Student: A tryptophan sits in the binding site of this oxidoreductase from Hyphomicrobiales, next to a strand with backbone free to pair. What could a 75-residue minibinder put against it? Here is the target sequence: MHWQSAIITRIEKLSPRVKSFFFRLPEPISFRPGQHLVLRLTALDGYRAQRSYSIASAPGPGKAEELELTIERFDDGEVSPFMHDAAQVDDEIELGGPIGGHFNWSPEDGGPVLFIGGGSGVVPFMSMLRHRAAIGSRVPVALVSQRDCVRICCSSTNYRNWLPSTMALA
And this is the starting minibinder: MKEEEAKEAIAEFIKEILESLSEDEQKEIIEFLTDFHKHGGRVLVGFDELDEEVQELLSEEVKNWLKKIAEKMRR

In silico complex, binder last:
């Protein structure tokens, strides 16, 4: 796994327990929707904690120089409380990857596709749906989320961006 | 979360969503599921507390459930 020190460029609060962190990568990466990065924190005494987080941003054309991780805070965690309570813009954070291979989809794989998820488990769908929108795909998709009623995008001309409001309602 | 607990949670979640839908929304889902079945659609299940391997297995199980529901609705 390839590690690099990424720089936080922006932090967005999406809900009381969910924030998005935007990172500039000194070494741009290629990734597919549904992949993860490992975020590693090292304490002054050398203790390390790490957690995998799904990439929320769409893969662009070429290699990504910036990407978004959407992170839910858990009181009993180690990484998510630090990211929510202490991390600031301009902090350097170690990121490794990309990793993950089974939970992938893009419009070239075809459809129709039904996404079912809850909590931060919808973050990979954020990347997939953002990519679908960015390339103008008309593959039929529907999203059923734990906190929202069903959102159906069965028409190639009427896709709506549902994911940020789904995360905000969590 | 154990696989069986996840199956029960997803089934209850889907039931609650379907019960909260308006008649127009229910019609849209039936039309989507009919097309889904006809064209061999995919299901992706995303719950953070589950392994990718378990999520893949649940995706196949949910796909089978939807196929049975669609067949019953056509009758």
């Amino acid at each position: 796994m390839h590690w690099q020190s990424a720089i936080i460029t922006r932090i967005e609060k999406l809900s009381p327990r969910v924030k998005s962190f935007f990172f500039r990568l000194p070494e741009p990466i290629s990734f597919r929707p549904g992949q993860h990065l490992v975020l590693r924190l090292t304490a002054l005494d050398g203790y390390r904690a790490q957690r995998s987080y799904s990439i929320a941003s769409a893969p662009g054309p070429g290699k990504a120089e910036e990407l978004e991780l959407t992170i839910e805070r858990f009181d009993d965690g180690e990484v998510s409380p630090f990211m929510h309570d202490a991390a600031q813009v301009d902090d350097e954070i170690e990121l490794g990857g990309p990793i993950g291979g089974h939970f992938n989809w893009s419009p070239e794989d075809g459809g129709p596709v039904l996404f079912i998820g809850g909590g931060s488990g919808v973050v990979p769908f954020m990347s997939m749906l953002r990519h679908r929108a960015a390339i103008g795909s008309r593959v039929p998709v529907a999203l059923v989320s734990q906190r929202d009623c069903v959102r159906i995008c069965c028409s190639s001309t009427n896709y709506r961006n549902w994911l940020p409001s789904t995360m905000a309602l969590a | 979360m154990k696989e069986e607990e996840a199956k029960e949670a997803i089934a209850e979640f889907i039931k609650e969503i379907l019960e909260s839908l308006s008649e127009d929304e229910q019609k849209e889902i039936i039309e989507f599921l009919t097309d889904f079945h006809k064209h061999g659609g995919r299901v992706l299940v995303g719950f953070d507390e589950l392994d990718e391997e378990v999520q893949e297995l649940l995706s196949e199980e949910v796909k089978n459930w939807l196929k049975k529901i669609a067949e019953k609705m056509r009758r």

Tutor: That tryptophan is the target's W105, close to target F115 and F125. The binder's L44, on its first strand, lies against all of them, while the strand's backbone pairs with target P112, L114, I116 and G118. On helix 2, binder F32 covers target P112, P140, V141, A142 and C154. All of this is computed: the structures are models, and each verdict on binding comes from a predicted interface score, not a measurement.

Student: Take F13N + F32H + F47L, in helix 1, helix 2 and the loop after the strand. How does that design compare with the template?

Tutor: Predicted affinity is lower. In the template, F13 touches target I116, V144, S145 and Q146, and F47 covers G117 and G118. The new complex isn't modelled reliably enough to read its contacts. Histidine is more polar than phenylalanine, so it may suit the largely greasy patch under position 32 less well, but the mutations came together and the blame can't be assigned.

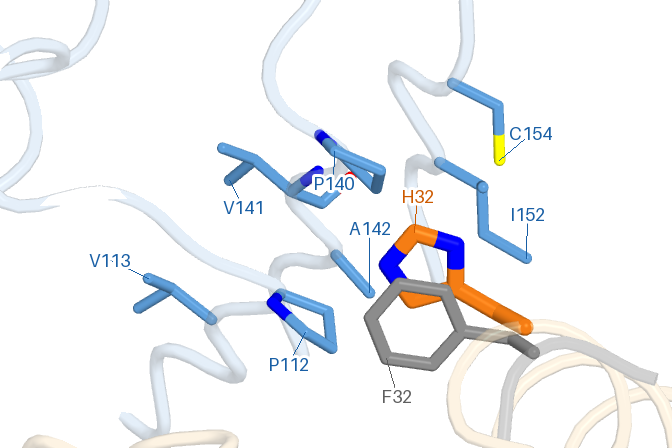
F32H with target residues P112, V113, P140, V141, A142, I152 and C154; the old side chain is gray, the new one orange and the target blue. The close-ups each come from a single predicted structure, whose polar contacts are dashed; the text follows the consensus of the predictions, so the two can differ.

Student: Same template, then. What about I17V + G46Q + E52H, on helix 1, the strand and helix 3?

Tutor: The predicted effect is neutral. I17 touches target V144 and V150; V17 keeps V144 and reaches C149. G46 offers only backbone pairing, with I116 and G118. Q46 keeps that and adds side-chain contact with F103, G121 and F125. E52 grazes G101 and H102, whereas H52 rests on H102. The added contacts bring no predicted gain, and the contacts don't say why.

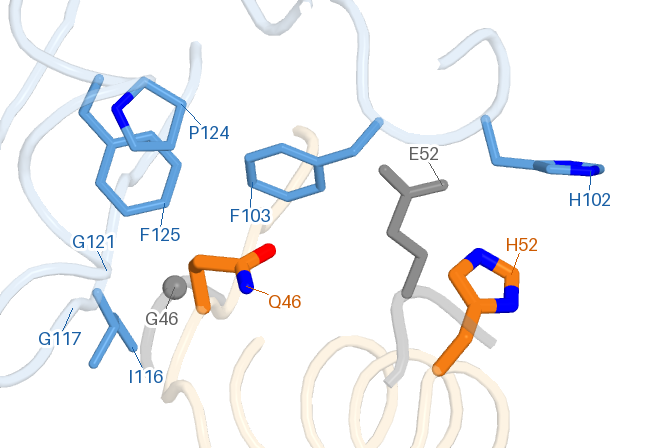
G46Q and E52H with target residues H102, F103, I116, G117, G121, P124 and F125.

Student: Still from the starting design, try I29F + V43F + G46A: helix 2 and two strand positions.

Tutor: This combination is predicted to be damaging. I29 sits on target V150 and I152, but F29 moves to V144. V43 only grazes L114 and I116, and F43 settles on L114. A46 keeps the backbone pairing and touches F103, G121 and F125. Phenylalanine is bulkier than isoleucine or valine, so crowding is a possible reason, though no single mutation is isolated.

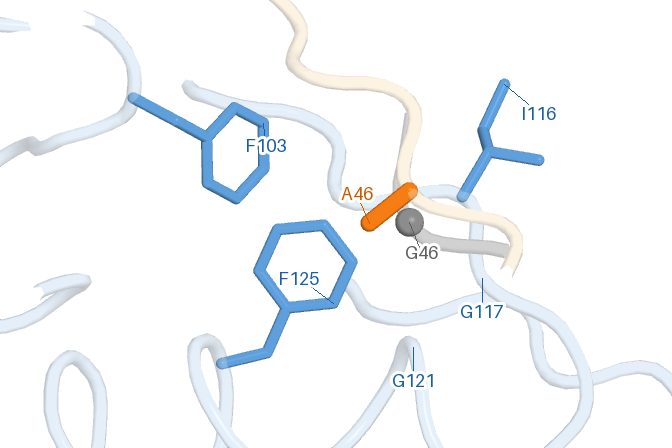
G46A with target residues F103, I116, G117, G121 and F125.

Student: And F32L + G46Y + E52T?

Tutor: Predicted affinity decreases. L32 merely skims target I152 and C154, losing most of what F32 covered. Y46 gains a side-chain hydrogen bond to H36 and touches F103, G121, P124 and F125, but its backbone pairing with G118 is gone. T52 rests on H102. Leucine is smaller than phenylalanine and has no ring, which may be why it covers the patch poorly; Y46 could also contribute to the loss.

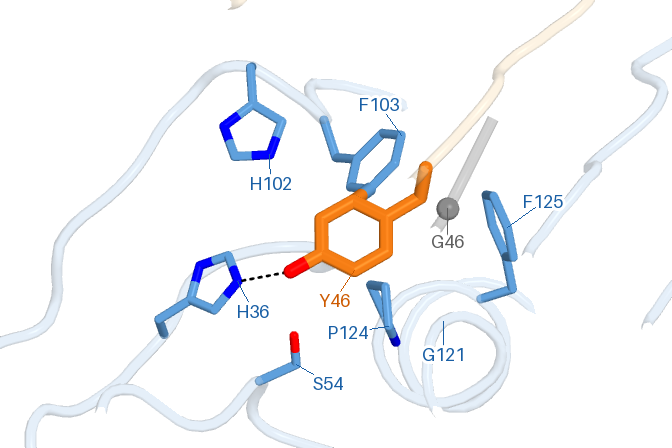
G46Y with target residues H36, S54, H102, F103, G121, P124 and F125.

Student: What if charge goes in, with F32D + F36M on helix 2 and V45R on the strand?

Tutor: Predicted affinity is far lower. F36 touches target P112 in the template, and V45 brushes F103, I116 and F125. The model gives no dependable placement for the new side chains. A negative charge is a poor match for the nonpolar surface F32 covers, a likely but unproven part of this large loss.

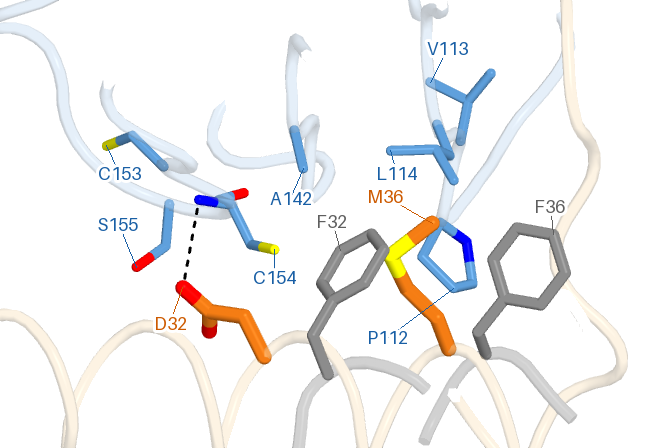
F32D and F36M with target residues P112, V113, L114, A142, C153, C154 and S155.

Student: Does F32D do any better beside G41I, just before the strand, and E52L?

Tutor: No, the predicted effect is negative again, though less severe. G41 only skims target P112, and E52 only grazes G101 and H102, so the template has little to lose at either. The new complex again can't be read with confidence. Charge against a greasy patch remains the plausible reason, with the same caution about companions.

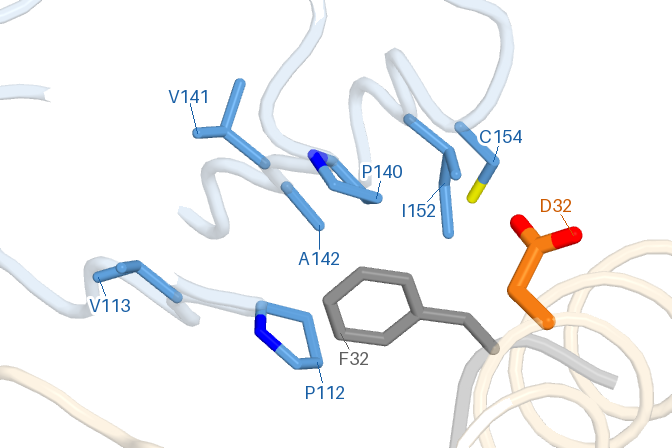
F32D, laid onto the earlier design's pose, with target residues P112, V113, P140, V141, A142, I152 and C154.

Student: Now the tryptophan's neighbor: L44Q + G46S + E52D.

Tutor: It is predicted to be tolerated, with no real change. L44 touches target F103, W105, V113, F115, F125 and M128. Q44 keeps only F115 and F125 from that group, but its side chain hydrogen-bonds to the backbone of W105. S46 hydrogen-bonds to the backbone of G121 and touches G121 and F125, and D52 lies against F103. F13 loses much of its contact. Perhaps the new polar bonds offset the lost greasy contact.

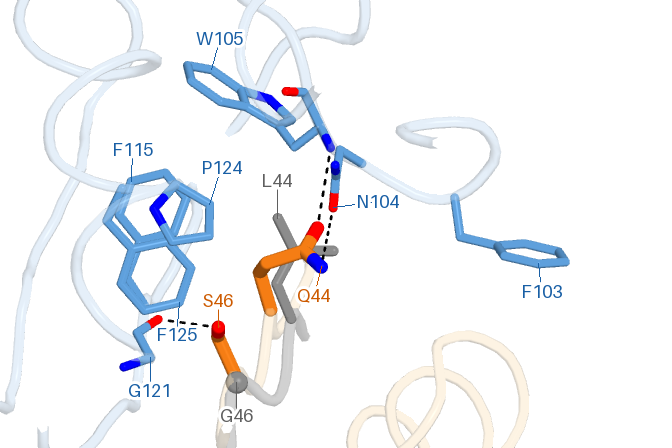
L44Q and G46S with target residues F103, N104, W105, F115, G121, P124 and F125.

Student: So the starting design is still the template. What does F13K + L44I + D48A do, with D48 in the loop after the strand?

Tutor: Predicted affinity is higher, and this design becomes the template, carrying K13, I44 and A48. The contacts don't explain it. K13 makes no lasting contact, I44 keeps W105, V113, F115 and F125 but gives up F103 and M128, and A48 loses D48's hydrogen bond to target S120. Elsewhere, I17 shifts from V144 to Q146, and E25 now touches C149 and V150. No mutation can be singled out.

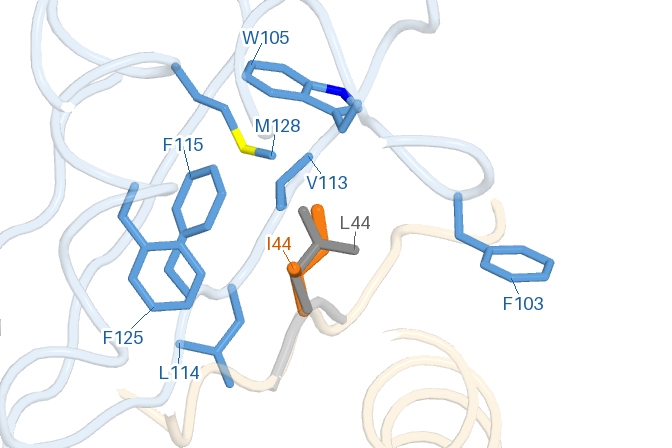
L44I with target residues F103, W105, V113, L114, F115, F125 and M128.

Student: From that new template, consider L21Q + E25D + R42G: the loop after helix 1, helix 2 and the start of the strand.

Tutor: The predicted effect is strongly negative. R42 lies against target W105 while its backbone pairs with P112 and L114. G42 keeps the pairing but has no side chain to cover the tryptophan, a plausible part of the loss. Q21 still touches V150 and adds V144, while D25 keeps V150 but drops C149.

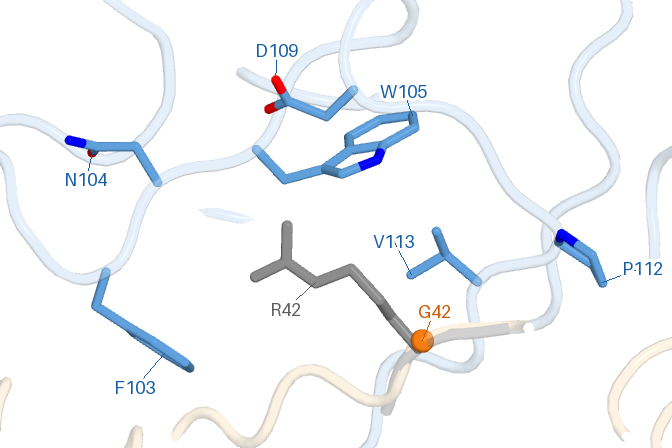
R42G with target residues F103, N104, W105, D109, P112 and V113.

Student: How about I44N, with L66V and R74E on helix 3?

Tutor: Predicted affinity is lower. N44 keeps its backbone pairing with L114 and I116 and still touches F115 and F125, but loses W105 and V113. Position 66 only skims the target either way, and position 74 doesn't reach it. Asparagine is smaller and more polar than isoleucine, so it may fill this greasy spot less well. Since Q44 was tolerated in other company, polarity alone needn't be disqualifying.

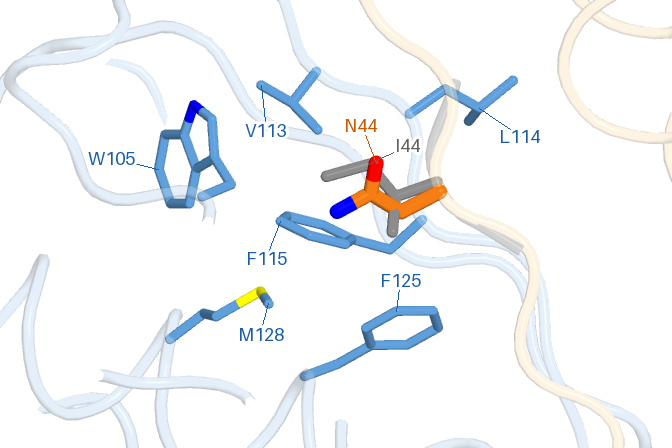
I44N with target residues W105, V113, L114, F115, F125 and M128.

Student: Try reversing the charge at 42, then: R42E + F47W + E56D, the last on helix 3.

Tutor: That is predicted to be damaging. E42 keeps the backbone pairing but, like G42, leaves W105 uncovered. W47 stays on target G117 and G118, as F47 did. D56 trades contact with F103 for a hydrogen bond to H102. The lost cover over W105 is a reasonable suspect, not a proven one.

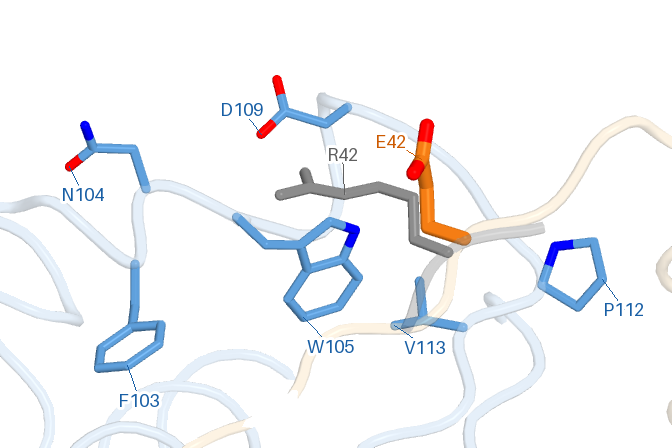
R42E with target residues F103, N104, W105, D109, P112 and V113.

Student: Would a gentler change at 32 pass, in E25L + F32Y + F47M?

Tutor: Predicted affinity drops sharply. In this template F32 touches target P112, V113, L114, P140, V141, A142 and I152. Y32 keeps P112, P140 and A142 and gains a side-chain hydrogen bond to the backbone of P140. L25 loses E25's contact with C149 and V150, and M47 keeps G118 but not G117. Tyrosine's added polar group may fit the greasy patch less well, but the other changes could matter as much.

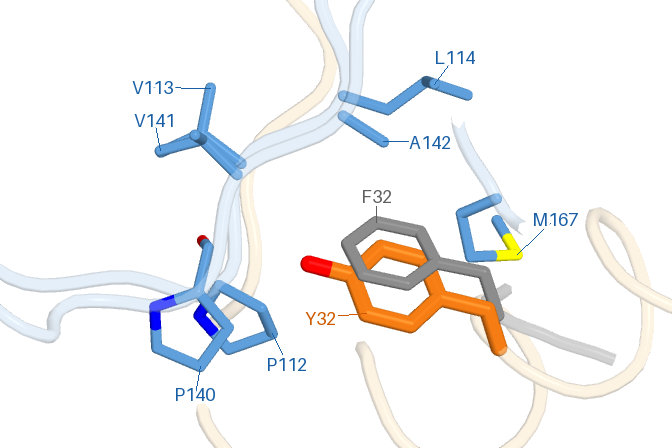
F32Y with target residues P112, V113, L114, P140, V141, A142 and M167.

Student: And I14V + F47L + E56R, with I14 on helix 1?

Tutor: Again the predicted loss is large. V14 holds I14's contact with target I116. L47 only brushes G117 and G118, and R56 loses E56's contact with F103. Leucine lacks phenylalanine's ring, which may explain the weaker cover at 47, but R56 is an equally open suspect.

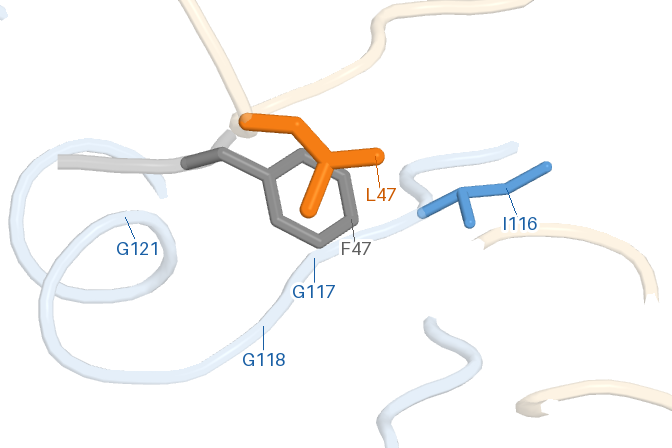
F47L with target residues I116, G117, G118 and G121.

Student: What about I14L + I17N + L21R?

Tutor: Predicted affinity is much lower. L14 leaves target I116 for V144, and N17 swaps Q146 for C149 and V150. R21 stays on V150 and even hydrogen-bonds to its backbone. E25 loses its contacts nearby. Polar or charged groups may suit the space around V150 poorly, but the shared changes prevent a firm verdict.

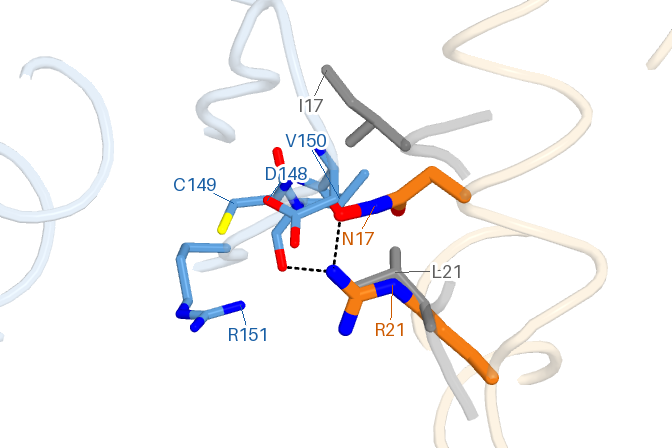
I17N and L21R, with the old binder laid onto the new pose, and target residues D148, C149, V150 and R151.

Student: The template still has K13, I44 and A48. Add I17M + I29L + G46S?

Tutor: Predicted affinity increases, so M17, L29 and S46 join the template. M17 keeps target Q146 and adds V144 and S145. L29 moves from V144 and V150 to L114. S46 keeps its backbone pairing with I116 and G118, while its side chain hydrogen-bonds to the backbone of G121 and touches F125. R42 also gains a side-chain hydrogen bond to the backbone of N104. Methionine's longer side chain may account for the wider reach at 17; which mutation drives the gain is unknown.

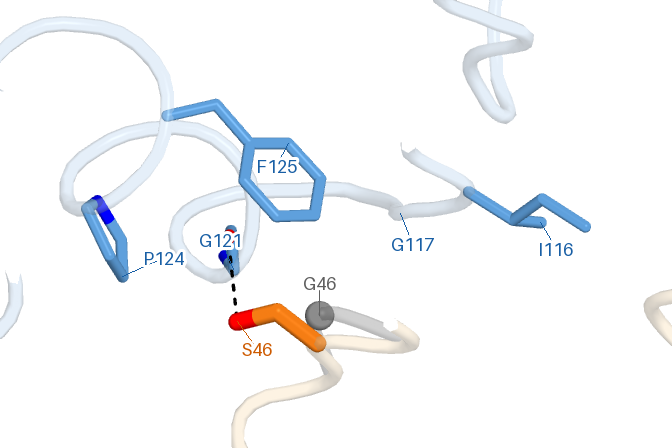
G46S with target residues I116, G117, G121, P124 and F125.

Student: With that template, how does L21Q + L29F + F32Y fare?

Tutor: It is predicted to be badly damaging. Y32 makes side-chain hydrogen bonds to the backbone of target V113, P140 and A142, yet loses its cover over P112 and L114. F29 leaves L114 for V144 and V150, and Q21 holds V150 and adds C149. R42 loses its hydrogen bonds to the backbone of F103 and N104. The new bonds evidently don't make up for the rest in the prediction, but the contacts can't say which change costs most.

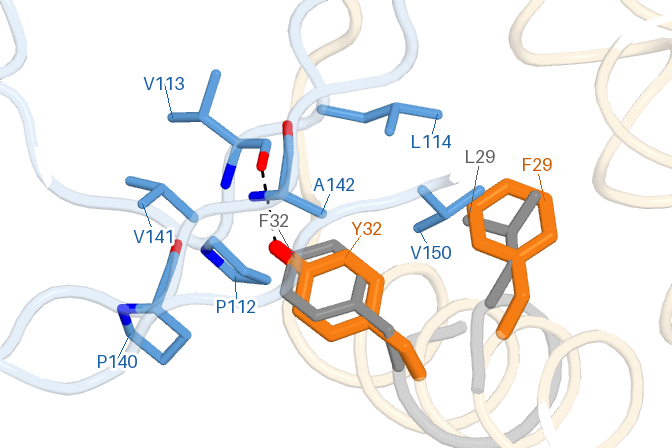
F32Y and L29F with target residues P112, V113, L114, P140, V141, A142 and V150.

Student: Which design stands as the overall best?

Tutor: The one with F13K + I17M + I29L + L44I + G46S + D48A. Its predicted affinity is far higher than the starting design's, though whether it really binds is unknown. Its sequence: MKEEEAKEAIAEKIKEMLESLSEDEQKELIEFLTDFHKHGGRVIVSFAELDEEVQELLSEEVKNWLKKIAEKMRR

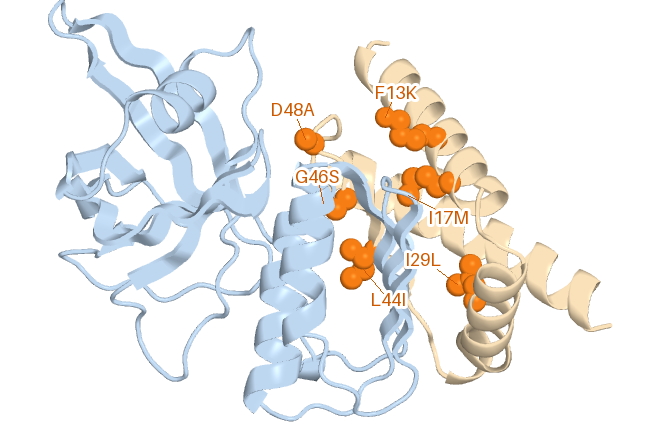
The whole final complex, target pale blue and binder pale orange, with the side chains that differ from the start as orange spheres.

Student: So what does this target want from a binder?

Tutor: The predictions favor a phenylalanine at 32, over target P112, L114 and P140 to A142: histidine, leucine, aspartate and tyrosine all appear only in losing designs, always with companions. They favor keeping F47 over G117 and G118, and L21 against V150, under the same caveat.

Along the strand, they favor arginine at 42, near W105, since glycine and glutamate both came with losses. Position 44 suits a greasy side chain such as isoleucine against W105, V113, F115 and F125; glutamine was tolerated, but asparagine came with a loss. At 46, serine appears in a tolerated design and in the best one, while alanine and tyrosine appear in losing ones.

On the helices, methionine at 17 and leucine at 29 belong to the best design, whereas N17 and F29 came with losses. Position 13 needn't be greasy, since lysine there is part of the best design.

What to avoid is charge or extra polarity on the patch under F32, and trusting hydrogen bonds alone: several losing designs kept the strand pairing or gained new bonds, and were still predicted to bind less well.